# Mutating an antibody Fv against a bacterial PIN domain protein

The target is a bacterial PIN domain-containing protein, possibly just one domain of it. Structures and binding effects here are computed rather than measured, with each outcome judged from the interface of a predicted complex.

Target sequence: MTFTVVYDANVLFPSVLRDVLIRVARMGLNRARWSELILDEVFDSISKKQPGLDANKLARTRKLMCQAVPDCLVETQAIQTLVPALTLPDPDDRHVLAAAILAGAQVIVTTNLKDFPPDELTKFRIEAKHPDAFLQDIYHLDGALMHQAVSEAAAAYKNPPMTVGELVEHLDSKGLPISASLLRR

Starting design: VH: QVQLVQSGPEVKKPGASVKVSCKASGYFFLRYNISWVRQAPGQGLEWLGWIHVSKGETNYAQKFQGRVTMTTDTSTSTASMELRSLRSDDTAVYYCARSPILGKFLKGNSFDGRLDPWGQGTLVTVSS VL: DIQMTQSPVSLSASVGDRVTITCRASQSIGYDLNWYQQKPGRAPKLLIYYALTRQTGGPSRFSGRGSETEFSLTISSLQPEDFATYYCQQDYNKRLTFGQGTKLEIK

Predicted structure:
Amino acid sequence: MTFTVVYDANVLFPSVLRDVLIRVARMGLNRARWSELILDEVFDSISKKQPGLDANKLARTRKLMCQAVPDCLVETQAIQTLVPALTLPDPDDRHVLAAAILAGAQVIVTTNLKDFPPDELTKFRIEAKHPDAFLQDIYHLDGALMHQAVSEAAAAYKNPPMTVGELVEHLDSKGLPISASLLRR
Amino acid sequence: QVQLVQSGPEVKKPGASVKVSCKASGYFFLRYNISWVRQAPGQGLEWLGWIHVSKGETNYAQKFQGRVTMTTDTSTSTASMELRSLRSDDTAVYYCARSPILGKFLKGNSFDGRLDPWGQGTLVTVSS
Amino acid sequence: DIQMTQSPVSLSASVGDRVTITCRASQSIGYDLNWYQQKPGRAPKLLIYYALTRQTGGPSRFSGRGSETEFSLTISSLQPEDFATYYCQQDYNKRLTFGQGTKLEIK
Repeated sequence: MTFTVVYDANVLFPSVLRDVLIRVARMGLNRARWSELILDEVFDSISKKQPGLDANKLARTRKLMCQAVPDCLVETQAIQTLVPALTLPDPDDRHVLAAAILAGAQVIVTTNLKDFPPDELTKFRIEAKHPDAFLQDIYHLDGALMHQAVSEAAAAYKNPPMTVGELVEHLDSKGLPISASLLRR
Repeated sequence: QVQLVQSGPEVKKPGASVKVSCKASGYFFLRYNISWVRQAPGQGLEWLGWIHVSKGETNYAQKFQGRVTMTTDTSTSTASMELRSLRSDDTAVYYCARSPILGKFLKGNSFDGRLDPWGQGTLVTVSS
Repeated sequence: DIQMTQSPVSLSASVGDRVTITCRASQSIGYDLNWYQQKPGRAPKLLIYYALTRQTGGPSRFSGRGSETEFSLTISSLQPEDFATYYCQQDYNKRLTFGQGTKLEIK
């Protein structure tokens, strides 16, 4: 029933998308995996984009992500050992592929499809998918649970509060138009 | 426990070369840059260059172009800096220090040259 | 190269004082400025990065301000362990440069 996916840093960096992706995993629609290396990239990038954010608040968010998805972490030493054996157009992306191989993942969810060419991934039976395509698959699997995940994500926002409609429009504006169209129903 | 541990002190004559090594532990060596910075006695900090560990790309301060070579050995998680044609004013403590590599999905300037942690330093003395 | 000018070069202050150290860049560098503390005989230690962001685990009495060409580091209530030399450093153009340092002595 449940297949394993790795979330790349670029889908965990935007806070709304991150929250939806974590909630669909918590509802059992997939087994989500990432690594300390992926999280380092996420939180270093947030810090660069938003100077003056409290580092302790970011550390707490990071901790809560790992608590929300038990067994999410692919072990760092194993990734380090595997990376030199891998080839990708950008050698800095190899740790994501290594994490996917070690996790036994079928999918890497990423906006950076060009750096995960099918020629390199199909030999491991792994596919790179855009988050919009991934969430379309999740919706097909169980649209009711996906609506619930989005509703819970919206309800978690307090200052300012966010309606489900506003969250859906945010996803549309961030490159997820098919997911947004499905969720408007 | 992220650490950078450097090789021991060196005494060299003018005209010689020196190679300082820096062994990394407690983190994924391939995901970071290594910078080299020196400090002459009683003076401030001076950057020599950095190396991108994964790509092998280097960027040297103009003052040291042609005299400095930075390399890495990923099998031992070790960075090295070689300074050639030494002069007495090259007497300094030489530090290695680590910088993160940011995700390329950021727009604009994504470079991050903050230095954390630093090695303990290696004293290089150049005297006749 | 981008030149970084610190002031003052040195200062003395008492425990509990508020002190401010400034750093000026020779061109606009956005928020690409870091602050370091160095105690005698020790390697520098990162305090502030991206001009405003305190390093994890660092004391809350340290704060960074500024952008573009003018930056400051403030210690809100000076402690005895804050005796050190402080450096600013830019990382805007992939070529790092440091200020000349500010020596802080505790009375």

H: and L: mark the binder's heavy and light chains, and unprefixed residues belong to the target. Numbering is sequential along each chain.

In the starting design, CDR-H3 lies against a helical surface. H:Phe105 rests on target Ala9, Asn10, Phe13, Glu41 and Ser45, with H:Leu106 beside it. H:Arg114 forms a salt bridge with Asp44, and H:Lys104 pairs with Asp90, Asp93 and Asp115. In CDR-H1, H:Phe28 covers Leu37, Gln80 and Val83, while H:Arg31 pairs with Glu41. CDR-H2 gathers around Asp92, and the light chain sits over Lys48 and the loop at Pro51.

Each trial modifies the best design so far, called the parent sequence, and is compared with it.

## Trial 1

The mutations are H:serine 54 to tyrosine in CDR-H2 and L:tyrosine 49 to threonine in the framework. Predicted binding is much weaker.

In the parent sequence, H:Ser54 hydrogen-bonds to target Asp92 and L:Tyr49 only grazes Ser47. The mutant cannot be placed reliably, so its contacts are unknown. A bulky ring may not fit where serine sits, but the framework change could also be responsible. Neither is kept.

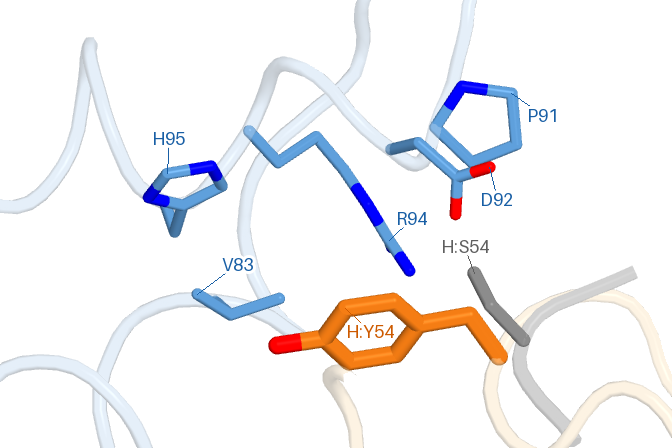
H:serine 54 to tyrosine near target Pro91, Asp92 and Arg94, with the old side chain gray, the new one orange and target residues blue. The close-ups each come from a single predicted structure, whose polar contacts are dashed; the description keeps to bonds found in a majority of the models.

## Trial 2

Two CDR-H3 mutations, H:serine 110 to proline and H:aspartate 112 to asparagine, are together favored by the calculation.

H:Pro110 brushes target Lys48, as serine does. H:Asp112 has no stable target contact, whereas H:Asn112 hydrogen-bonds to Asp44. A neutral amide plausibly suits this acidic neighbor better, and proline may stiffen the loop, though their contributions are not separated. Elsewhere, new hydrogen bonds join L:Tyr50 to Asp44 and the H:Asn109 backbone to Lys48, while salt bridges from H:Lys55 to Asp92 and L:Asp32 to Lys48 disappear. Both mutations carry forward.

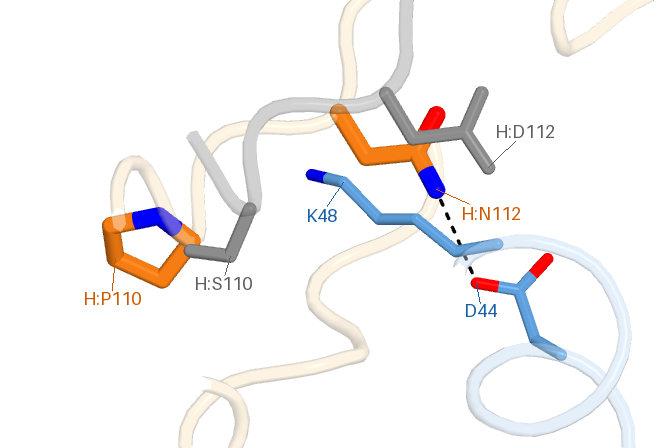
H:serine 110 to proline and H:aspartate 112 to asparagine, with target Asp44 and Lys48.

## Trial 3

Changing H:lysine 55 to leucine in CDR-H2 makes predicted binding much weaker.

In the current parent sequence, H:Lys55 lies against target Pro91 and forms a salt bridge with Asp90. Leucine keeps the proline contact but offers the carboxylate no partner, which probably explains the loss. H:Arg31 also loses a hydrogen bond to the Asp92 backbone. Lysine stays.

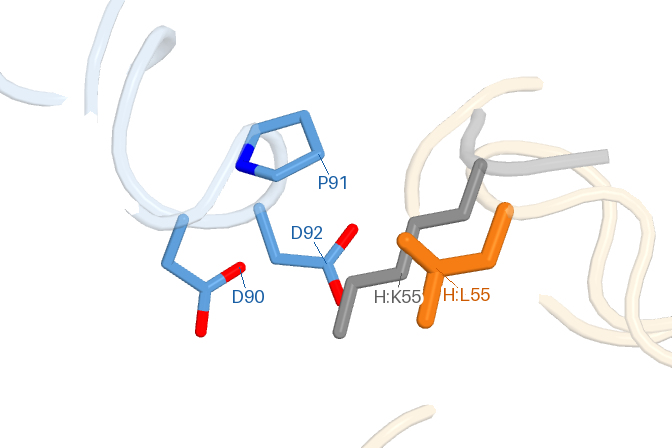
H:lysine 55 to leucine beside target Asp90, Pro91 and Asp92.

## Trial 4

This trial combines H:leucine 102 to asparagine with H:leucine 106 to phenylalanine, both in CDR-H3. The calculation disfavors the pair.

H:Leu102 lies across target Asp40, Glu41 and Asp44, while asparagine only skims Asp44. H:Phe106 retains Ser45 and Lys48 but loses leucine's contact with Phe13, and neighboring H:Phe105 comes away from Glu41. Poorer packing is a likely cause, although either mutation could dominate. Both leucines remain.

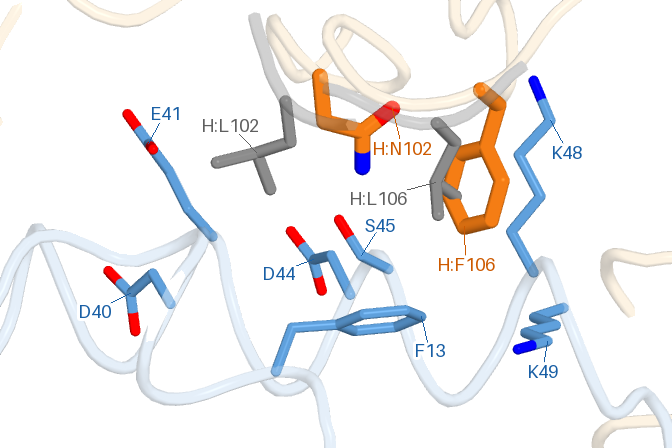
H:leucine 102 to asparagine and H:leucine 106 to phenylalanine, with target Phe13, Glu41, Asp44 and Lys48.

## Trial 5

With H:glycine 103 to asparagine in CDR-H3, predicted binding is stronger.

Glycine makes only glancing contact with target Glu41 and Ser45. Asparagine hydrogen-bonds to Asp44 and Ser45 and leans on Lys48. Its amide can both donate and accept hydrogen bonds, and it appears to fill an unused polar space along the helix. The mutation joins the parent sequence.

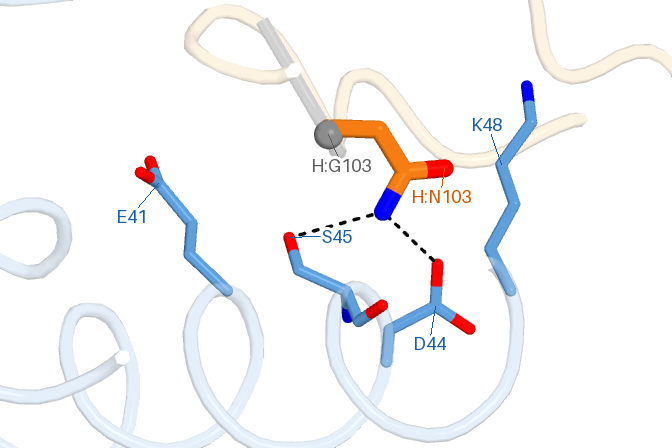
H:glycine 103 to asparagine among target Glu41, Asp44, Ser45 and Lys48.

## Trial 6

The CDR-H3 mutation H:arginine 114 to glutamine is disfavored by the calculation.

Arginine forms a salt bridge with target Asp44, but the shorter, neutral glutamine finds no lasting contact. H:Asn103 also loses its bond to Asp44, and H:Leu102 separates from Glu41 and Asp44. New polar contacts elsewhere apparently do not compensate. Arginine, which may help seat the surrounding loop, is retained.

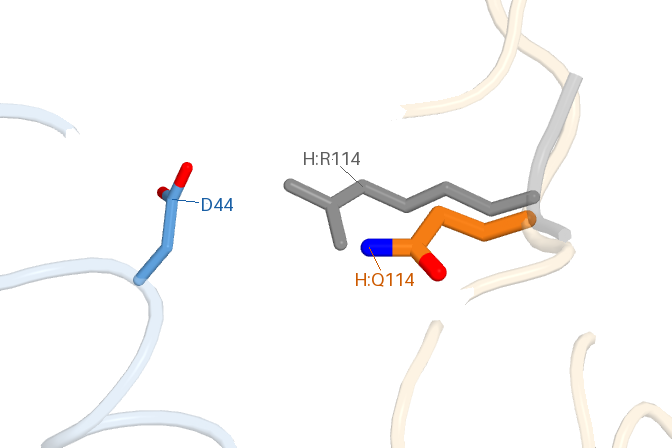
H:arginine 114 to glutamine, with target Asp44.

## Trial 7

In CDR-L1, L:tyrosine 31 to histidine leaves predicted binding about the same.

Both rings rest against target Pro51, suggesting that the smaller one is sufficient for this contact. The parent sequence keeps tyrosine.

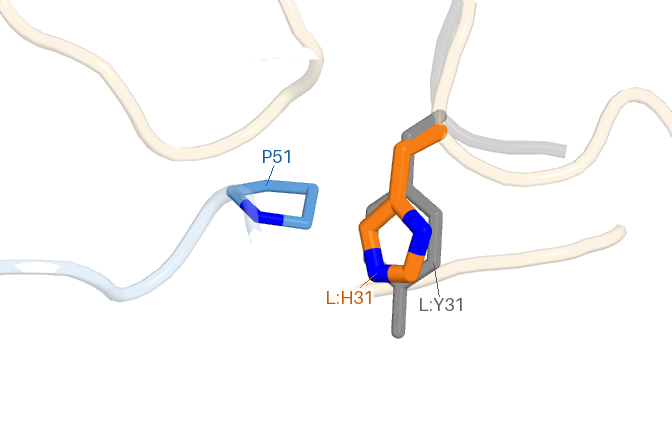
L:tyrosine 31 to histidine beside target Pro51.

## Trial 8

H:arginine 114 to lysine is paired with L:tyrosine 31 to lysine. The calculation strongly disfavors the combination.

H:Lys114 still pairs with target Asp44 and L:Lys31 still meets Pro51, so the direct contacts do not explain the result. Elsewhere, some polar contacts form, but H:Leu102 loses Glu41 and Asp44, and H:Lys55 loses Asp90. Arginine's shape or the light-chain ring may matter, and this trial cannot distinguish them. Both mutations are dropped.

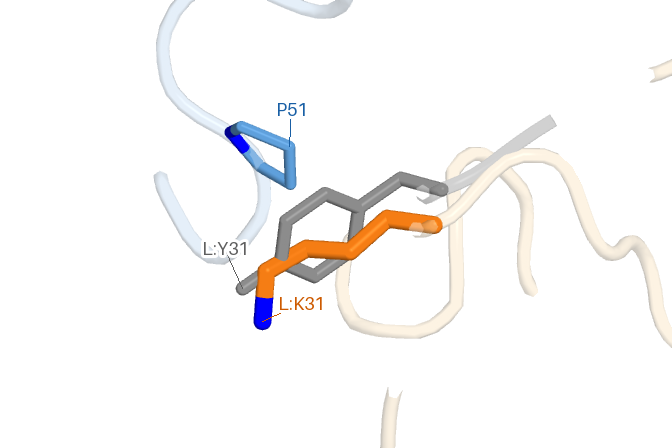
L:tyrosine 31 to lysine beside target Pro51.

## Trial 9

For H:lysine 55 to histidine, predicted binding is essentially unchanged.

Histidine stays against target Pro91 and replaces the Asp90 salt bridge with hydrogen bonds to Asp90 and Asp92. Taken with the leucine result, this suggests that the acidic patch needs a polar partner, though not necessarily a salt bridge. Lysine remains in the parent sequence.

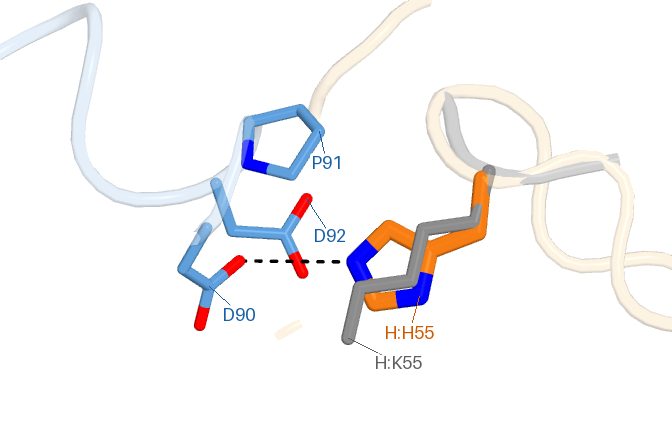
H:lysine 55 to histidine, with target Asp90, Pro91 and Asp92.

## Trial 10

The mutations H:lysine 55 to proline and H:leucine 102 to tyrosine give weaker predicted binding.

Proline loses the salt bridge to target Asp90 and scarcely reaches Pro91. Tyrosine covers Asp40, Glu41 and Asp44, as leucine does. The visible loss is at H:Pro55, consistent with a need for polarity there, but tyrosine's own effect is unknown. Neither carries forward.

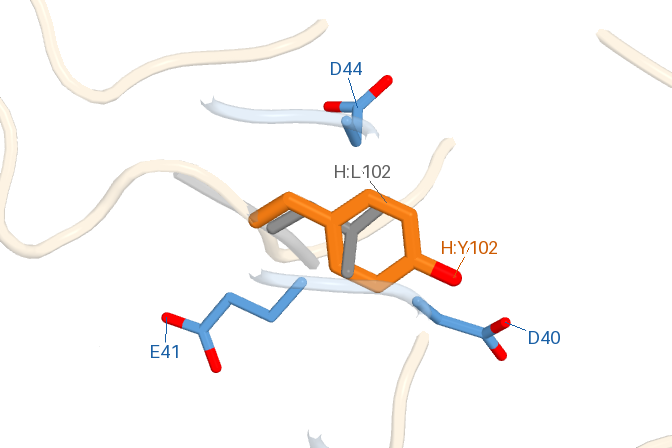
H:leucine 102 to tyrosine against target Asp40, Glu41 and Asp44.

## Trial 11

H:arginine 31 to isoleucine in CDR-H1 accompanies L:tyrosine 31 to lysine. Predicted binding is far weaker.

H:Arg31 pairs with target Glu41, hydrogen-bonds to the Asp92 backbone and lies against His95. Isoleucine exchanges all of this for contact with Leu37, while L:Lys31 stays on Pro51. Losing arginine's reach and charge is plausibly costly. However, L:Lys31 also appears in the strongly disfavored trial 8 and may contribute. The parent sequence stands.

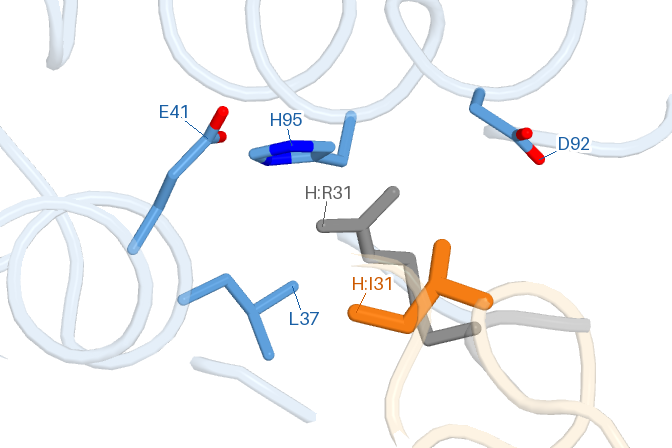
H:arginine 31 to isoleucine, with target Leu37, Glu41, Asp92 and His95.

## Trial 12

CDR-H1 receives H:leucine 30 to isoleucine and H:asparagine 33 to tyrosine. This pair is favored by the calculation.

Like leucine, H:Ile30 only grazes target Val83, Asp92 and Arg94, and a faint Pro84 contact disappears. Neither H:Asn33 nor H:Tyr33 touches the target consistently. The H:Leu102 backbone gains a hydrogen bond to Ser45, so the benefit may be indirect, through the positioning of CDR-H3. Both mutations are kept, with their separate effects unresolved.

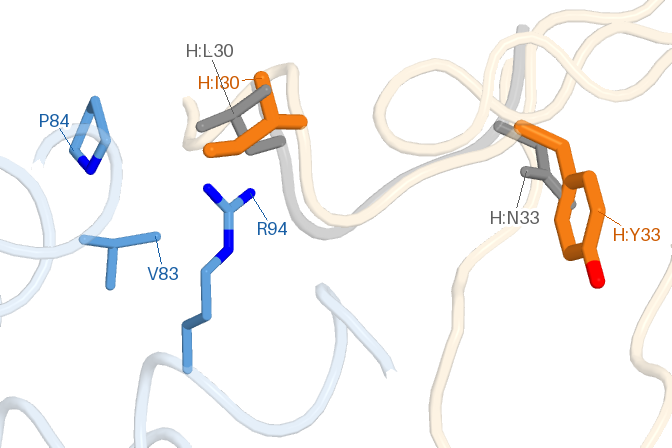
H:leucine 30 to isoleucine and H:asparagine 33 to tyrosine, with target Val83, Pro84 and Arg94.

## Trial 13

Reverting H:asparagine 103 to glycine while changing L:tyrosine 31 to asparagine makes predicted binding much weaker.

Glycine gives up the contacts with target Asp44, Ser45 and Lys48. CDR-H3 also loses backbone hydrogen bonds from H:Leu102 to Ser45 and from H:Asn109 and H:Phe111 to Lys48. L:Asn31 leaves Pro51 and hydrogen-bonds to Lys48, which also pairs with L:Asp32. These light-chain contacts seem a poor substitute for those of the heavy chain. Neither mutation is kept.

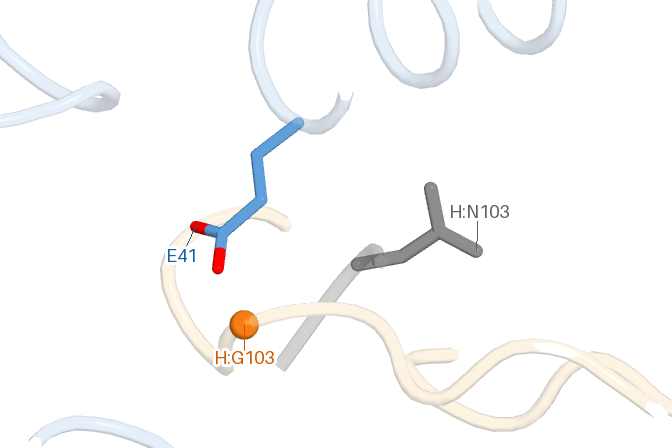
H:asparagine 103 to glycine near target Glu41, with the old binder overlaid on the new pose.

## Trial 14

On its own, H:asparagine 103 to glycine is strongly disfavored by the calculation.

The hydrogen bonds to target Asp44 and Ser45 and the Lys48 contact give way to faint contact with Glu41 and Ser45. H:Leu102 also loses Asp40, Glu41 and its backbone bond to Ser45. With trial 5, this isolates the value of asparagine, which probably supports its neighbor as well as engaging the helix. Asparagine stays.

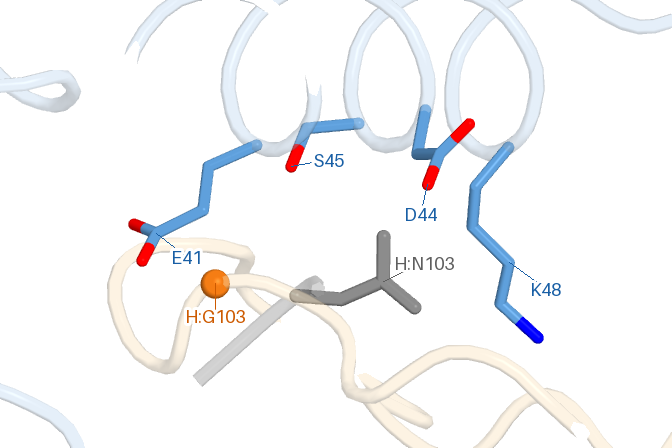
H:asparagine 103 to glycine, with target Glu41, Asp44, Ser45 and Lys48.

## The resulting design

The best design comes from trial 12. Its interface is modelled with confidence, and its predicted binding is much stronger than at the start. The retained mutations give H:Ile30, H:Tyr33, H:Asn103, H:Pro110 and H:Asn112.

Final sequence: VH: QVQLVQSGPEVKKPGASVKVSCKASGYFFIRYYISWVRQAPGQGLEWLGWIHVSKGETNYAQKFQGRVTMTTDTSTSTASMELRSLRSDDTAVYYCARSPILNKFLKGNPFNGRLDPWGQGTLVTVSS VL: DIQMTQSPVSLSASVGDRVTITCRASQSIGYDLNWYQQKPGRAPKLLIYYALTRQTGGPSRFSGRGSETEFSLTISSLQPEDFATYYCQQDYNKRLTFGQGTKLEIK

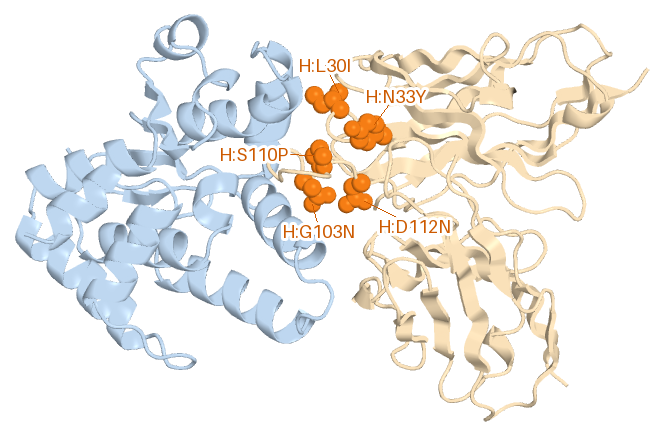
The whole final complex, with the target pale blue, the binder pale orange and side chains that differ from the start as orange spheres.

## What this target wants from a binder

The predictions favor a CDR-H3 fitted closely to the target helix bearing Asp44, Ser45 and Lys48. The clearest preferences are the amide of H:Asn103 and the long, positive side chain of H:Arg114. H:Asn112 with H:Pro110, and H:Ile30 with H:Tyr33, are supported only as pairs.

Near target Asp90 and Asp92, the predictions favor a hydrogen-bond donor such as H:Lys55 or H:His55. At Pro51, L:Tyr31 and L:His31 serve about equally. The modelled interface also rests on positive H:Arg31 and H:Lys104 facing carboxylates, and on packing by H:Phe28, H:Leu102, H:Phe105, H:Leu106 and L:Tyr50, although none of these is varied alone.

The calculations argue against H:Gly103, H:Gln114 and H:Leu55, each of which removes a polar partner from a target aspartate. Combinations containing H:Tyr54, H:Ile31, H:Asn102 or L:Lys31 also merit caution. Overall, they favor donors and positive charges that reach the acidic residues while preserving the packing beside them.